Nanobody design against a Streptomyces MDMPI C-terminal domain-containing protein

Target, the MDMPI C-terminal domain-containing protein: MALPAPWPHEPARIGLHAAEGESWVLDLTASGSRVLDGRPETATGLHGPASDLLLTLHGRLSADSLRIQGDRAVLENLLSWPHLD

Starting nanobody, numbered sequentially along the chain: QVQLVESGGGLVQAGGSLKVSCAASGRTSSGYIMAWFRQAPGKEREFVSGIDRGGSTEYADSVKGRFTISRDNTKNTVSLQMDSLKPEDTAVYYCAAHRLRIYGFSASILYDYWGQGTQVTVSS

Here is the predicted structure of the unmutated complex.
Amino acid sequence: MALPAPWPHEPARIGLHAAEGESWVLDLTASGSRVLDGRPETATGLHGPASDLLLTLHGRLSADSLRIQGDRAVLENLLSWPHLD
Amino acid sequence: QVQLVESGGGLVQAGGSLKVSCAASGRTSSGYIMAWFRQAPGKEREFVSGIDRGGSTEYADSVKGRFTISRDNTKNTVSLQMDSLKPEDTAVYYCAAHRLRIYGFSASILYDYWGQGTQVTVSS
């Protein structure tokens, strides 16, 4: 099975902020995408209950039901990126 | 698409050992990261250990040196050997899986498949 396609856009960092208090920062680059160990501030973020963040990240809930921080186009790049294998 | 079933939980005395296992069925674990999380009463669920397809592992600091995660890709199972158990290890242990699009072991937001959990109780 092939590895996921590399991130095809400008490198970006996207914050995911759970209403319950936990946060994650996604670091998206052509050489690899990962969750960062730290929690640097990001210009782009998505806010809502953790369960909704999970569903949105995995393509089962529209981001319109959550609070979008910053440039929506950056978030749409993430959400349109195919979920491979 | 993936179903995860845990087994091997039970009651054990402090200082003892226990092995929990997770069987994956449905689409295979190719490209998946598999992990164990646990939740004690009144506490939030926390990461315990994870393993990727290639055998790279991560452990929570509280279990390092005591717990060993292993993976058998031919049987589609992931196991957690728990040695030197403490009452603080008492929890429901959950198996979880996520596809390798964004790499990460401990970030629960990445895991879209979860088992039902198996109880581990460590008595003094």

All structures and effects on binding below are computed, and none has been confirmed by experiment.

1. R101→P replaces a binder CDR3 arginine that rests against target W81. With it, predicted binding is far weaker than for the starting design, and no reliable complex emerges. Proline removes the long side chain and restricts the backbone, and either could be responsible.

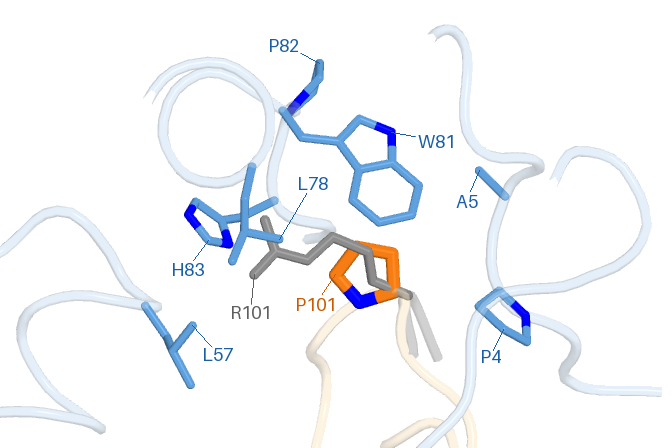
R101→P near target W81, P82 and H83, with the old side chain gray, the new one orange and target residues blue. Throughout, dashed lines are the polar contacts of just the one model drawn; the text counts only contacts that most of the models share.

2. L100→I changes a CDR3 residue with no consistent target contact. This variant is predicted to bind far more weakly than the starting design, with no dependable placement. The contacts don't explain this, though branching next to the backbone may disturb the loop.

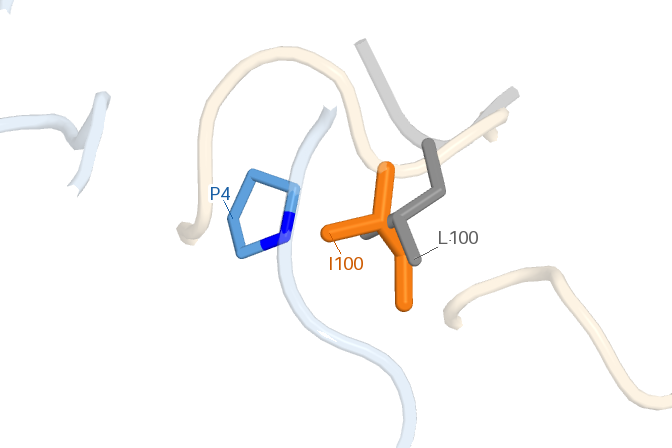
L100→I near target P4.

3. S108→V alters a CDR3 serine that only grazes target W24. On this prediction, it makes binding stronger, and it becomes the best design so far. Valine packs against W24, plausibly a better match for the aromatic ring. Binder R99 also gains target L84, while I102 loses target L28 and S33.

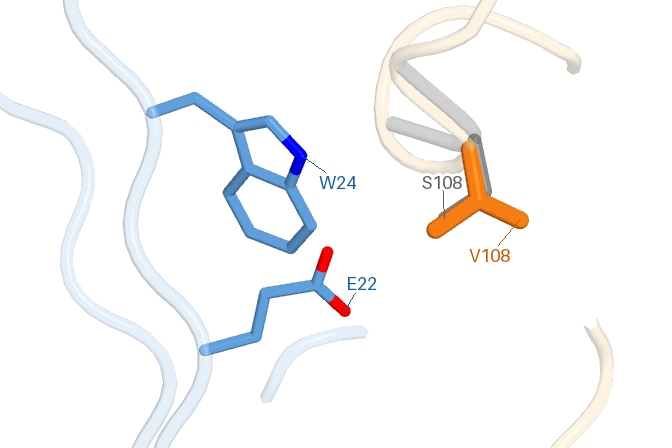
S108→V beside target E22 and W24.

4. Y103→M replaces a CDR3 tyrosine that lies against target R34 and forms backbone-to-backbone hydrogen bonds with strand residues S33 and V35. Introduce it and you get a steep decline in predicted binding. The binder shifts: methionine meets target L16, W24 and L57, R101 loses target W81, and R99 approaches the like-charged target R60. Tyrosine may help keep the strand pairing aligned.

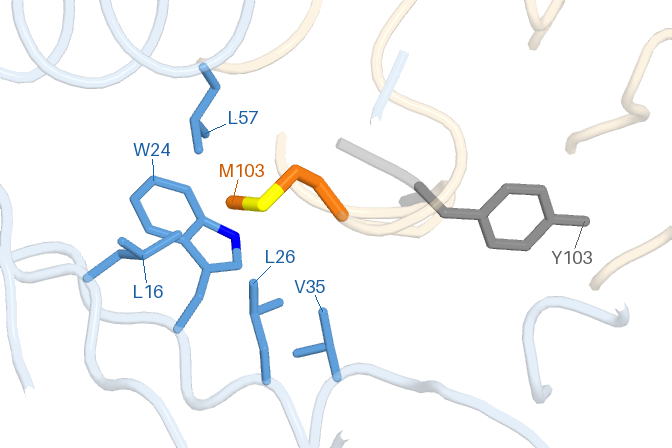
Y103→M with target L16, W24, L26, V35 and L57, the two designs superimposed.

5. L100→F/Y111→W enlarges two CDR3 residues that brush target L84 and L54, respectively. The prediction: a much worse binder, without a credible docked position. The larger rings may crowd the loop, but their effects can't be separated.

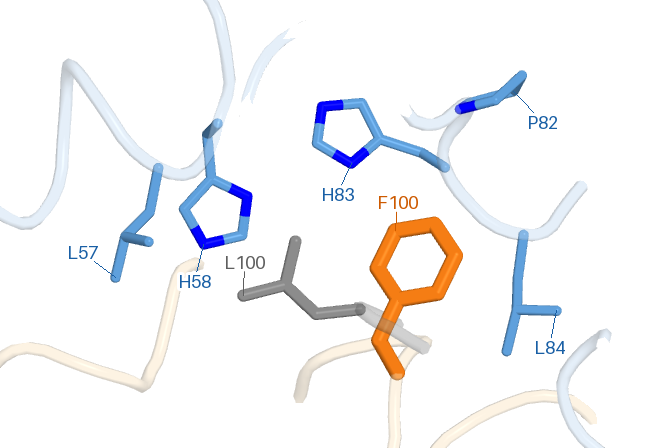
L100→F near target L57, H58 and L84, superimposed on the earlier design.

6. R101→K/L110→Y changes two CDR3 residues. R101 now hydrogen-bonds to the backbone of target W81 and P82 and packs along W81 through L84. L110 sits against target V35 and hydrogen-bonds through its backbone to H58. If both substitutions are applied, binding is expected to drop sharply. The complex is uncertain. Lysine keeps the charge but lacks arginine's spread of hydrogen-bond donors, and tyrosine may be too bulky.

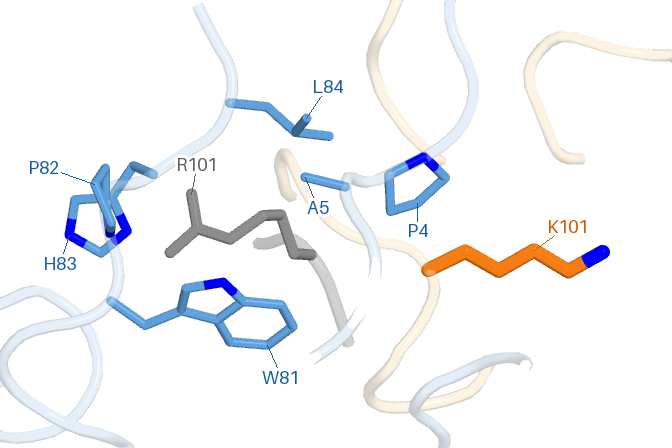
R101→K near target W81, P82, H83 and L84, superimposed on the earlier design.

7. I102→W replaces a CDR3 isoleucine nestled against target L26 and R34. Modelled binding comes out far weaker than for the best design so far, with no trustworthy arrangement. The space beside these strands probably can't take an indole ring.

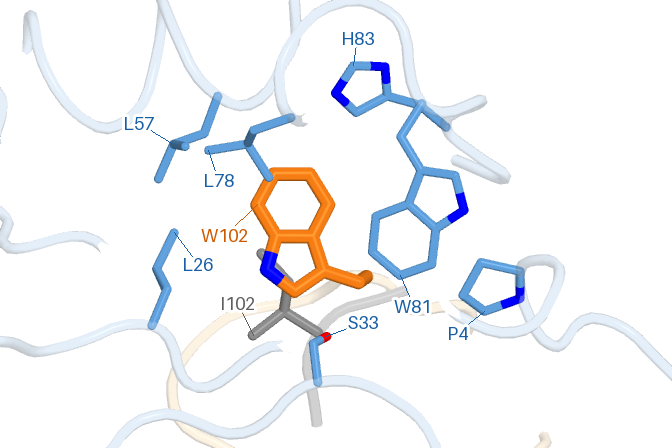
I102→W among target L26, S33, L57 and W81.

8. R101→H/L110→K again changes the binder's contacts with the target's W81–L84 loop and with V35 and H58. This variant is a much weaker binder in the model, which finds no convincing fit. Histidine has less reach than arginine, and lysine puts a charge beside nonpolar V35, so either could hurt.

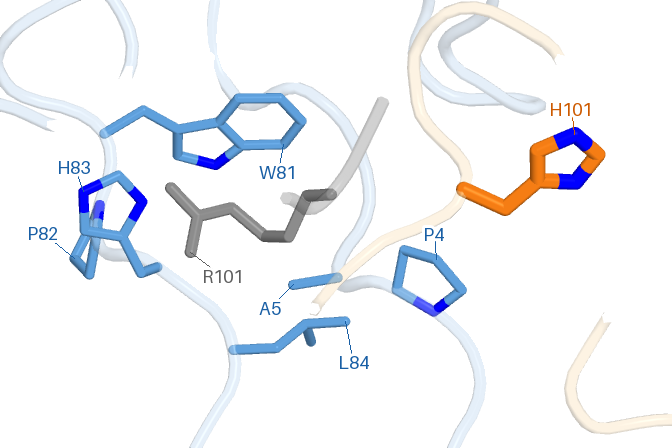
R101→H near target W81, P82 and H83, superimposed on the earlier design.

9. L110→W changes only the leucine that touches target V35 and H58. On this prediction, binding becomes far weaker, and the binder's position is unresolved. Tryptophan could in principle keep the backbone hydrogen bond, so a poor side-chain fit seems the likelier cause.

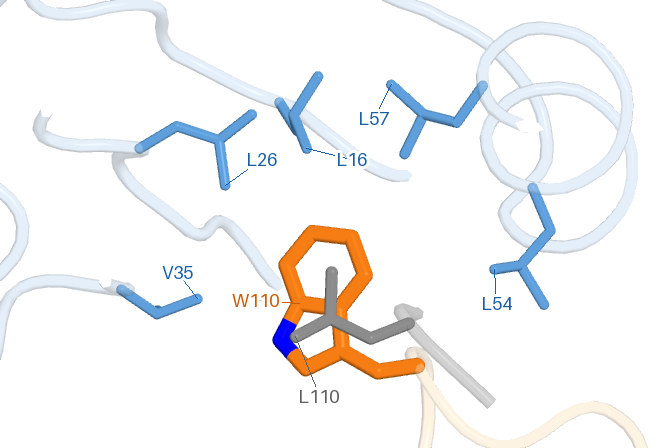
L110→W among target L16, V35, L54 and L57.

10. R53→S/R101→I removes a CDR2 arginine touching target M1 and the CDR3 arginine bonded to the target's W81–P82 backbone. Introduce the pair and predicted binding declines heavily, leaving no reliable complex. Isoleucine's side chain can't supply those hydrogen bonds, though losing the M1 contact may also matter.

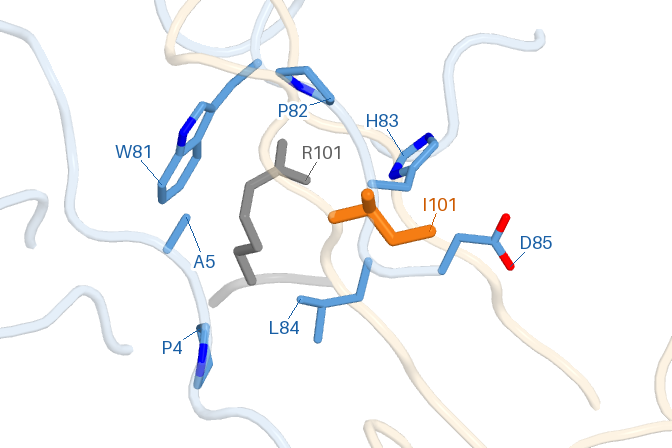
R101→I near target W81, P82 and L84, superimposed on the earlier design.

11. D52→S/V108→S changes a CDR2 aspartate with no lasting target contact and reverts the valine on target W24. The computed result: a worse binder. S52 stays unengaged, and S108 only skims target E22 and W24. Binder R99 loses target L84, I109 loses target L57, and R101 loses its hydrogen bond to W81. This fits valine helping in this background, but D52→S may contribute.

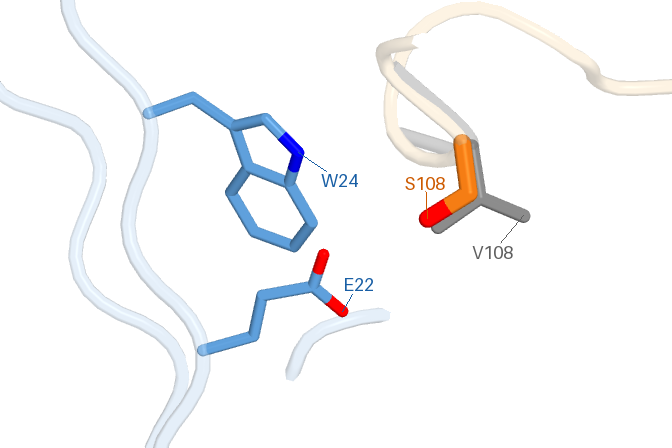
V108→S beside target E22 and W24.

12. R101→V shortens the side chain running along target W81 through L84. If it is applied, expected binding goes down steeply, with no dependable placement. As a lone substitution, it suggests that a small nonpolar group can't replace arginine's reach and hydrogen bonding.

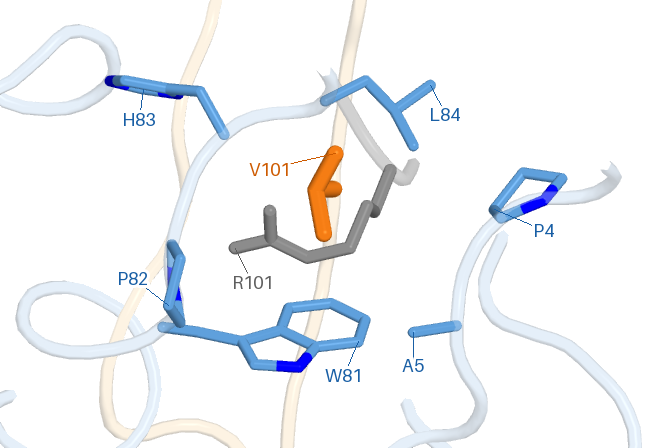
R101→V near target W81, P82 and H83, superimposed on the earlier design.

13. Y32→M/R101→L replaces a CDR1 tyrosine in light contact with target L84, along with the arginine on the same target loop. With these, predicted binding is far weaker than for the best design so far, and docking is uncertain. Leucine also lacks side-chain hydrogen-bond donors, while the effect of Y32→M isn't isolated.

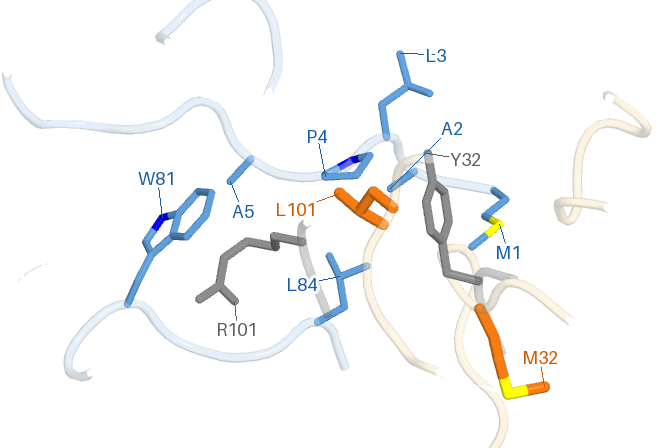
Y32→M/R101→L near target M1, P4, W81 and L84, superimposed on the earlier design.

14. R101→E reverses the charge of the residue bonded to the target's W81–P82 backbone. This variant is predicted to be a far weaker binder and has no settled position. A carboxylate can't donate hydrogen bonds to backbone carbonyls. Since lysine didn't rescue the pair in candidate 6, positive charge alone may not suffice either, although L110→Y clouds that comparison.

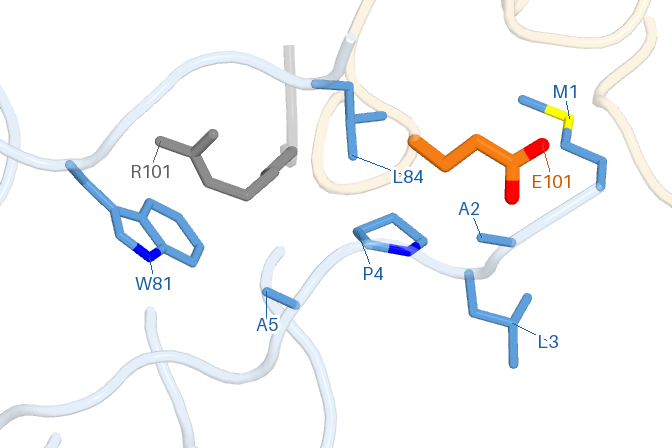
R101→E near target P4, W81 and L84, superimposed on the earlier design.

15. D112→L replaces a CDR3 aspartate that touches and hydrogen-bonds to target H58. On this prediction, binding gets stronger, so the substitution joins V108 in the best design so far. Leucine still packs against H58, and binder L100 gains target L57, although R101 loses its hydrogen bond to W81. Nonpolar packing on this leucine-rich helix apparently outweighs the lost polar contacts.

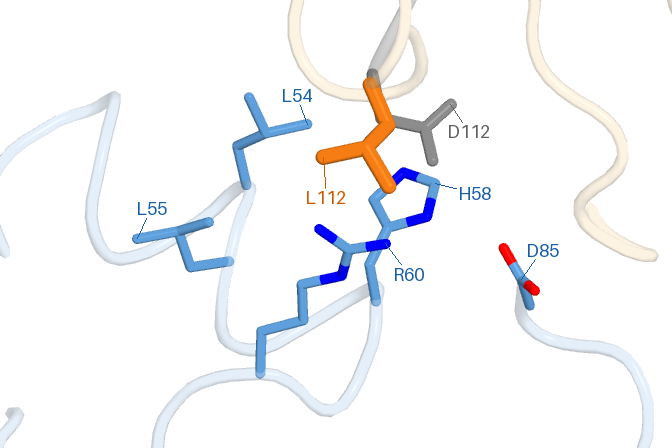
D112→L beside target L54, L55, H58 and R60.

16. G104→S adds a side chain to a CDR3 position with no regular target contact. Introduce it and you get essentially no shift in predicted binding, so it isn't kept. Serine meets target V35, but Y103 loses its backbone pairing with V35, L110 loses its V35 contact, and I109 loses target L16. The gain and losses may cancel.

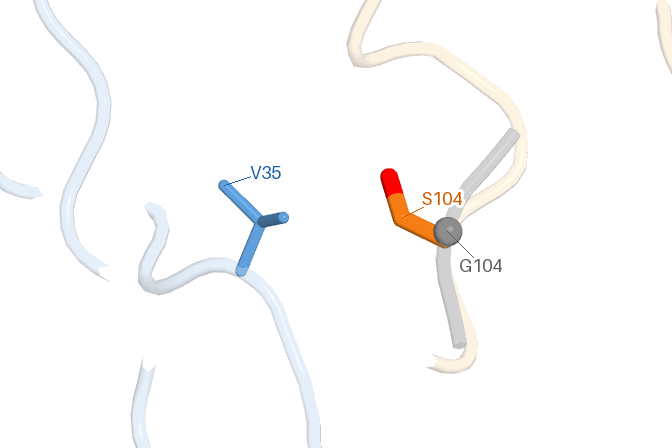
G104→S beside target V35.

17. Y103→L replaces the tyrosine whose backbone pairs with target S33 and V35. The model's verdict: a much worse binder. The nanobody moves, with leucine against target S33 and L84, I102 against target P4 and W81, and R101 losing its contacts with W81 and P82. As with methionine, an aliphatic side chain seems unable to hold the original alignment.

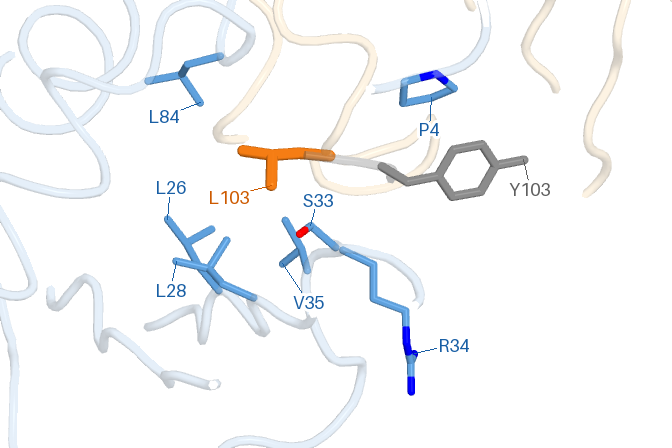
Y103→L near target S33, R34, V35 and L84.

18. H98→Y/V108→S changes a CDR3 histidine without a stable target contact and the valine, which by now only brushes target E22 and W24. If both are applied, predicted binding goes up, and the pair is kept. Y98 lightly touches target H58, and S108 grazes the same residues as valine did. Binder L100 loses target L57, and R101 stops packing on P82. These contacts don't explain the gain, and neither substitution can be credited alone. Valine may simply matter less once its packing on W24 has faded.

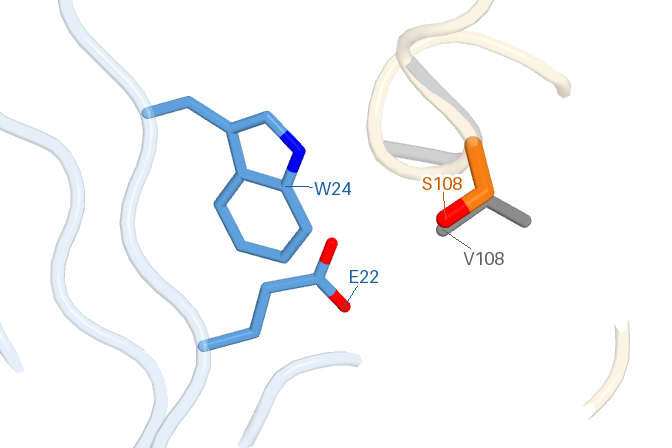
V108→S beside target E22 and W24.

Candidate 18 is the best overall. It differs from the start by H98→Y/D112→L and is predicted to bind far more strongly, with a confidently modelled interface.

Final sequence: QVQLVESGGGLVQAGGSLKVSCAASGRTSSGYIMAWFRQAPGKEREFVSGIDRGGSTEYADSVKGRFTISRDNTKNTVSLQMDSLKPEDTAVYYCAAYRLRIYGFSASILYLYWGQGTQVTVSS

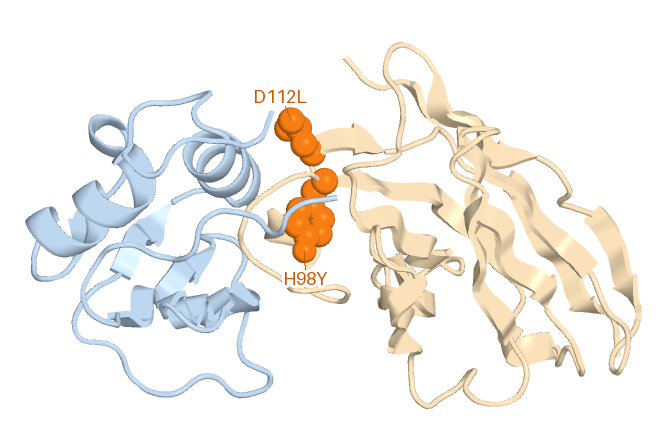
The final complex, with the target pale blue, the binder pale orange and side chains that differ from the start as orange spheres.

For this target, the predictions favor an interface carried by CDR3. Keep R101 for packing on target W81 and L84 and hydrogen bonding to the P82 backbone, and Y103 for pairing with the S33–V35 strand. Medium-sized aliphatic residues suit the nonpolar surface: I102 on target L26 and L28, L110 on V35, and L100 and L112 on H58. I109, never varied, fills the patch formed by target L16, W24, A50, L53, L54 and L57. At the edge, binder R27 forms a salt bridge and Y32 a hydrogen bond with target D85, while R99 lies against L84 and D85.

Position 108 can take serine or valine depending on the background, and Y98 is supported only alongside S108. The predictions argue against replacing R101, putting methionine or leucine at 103, using isoleucine at 100, or forcing tryptophan into 102 or 110.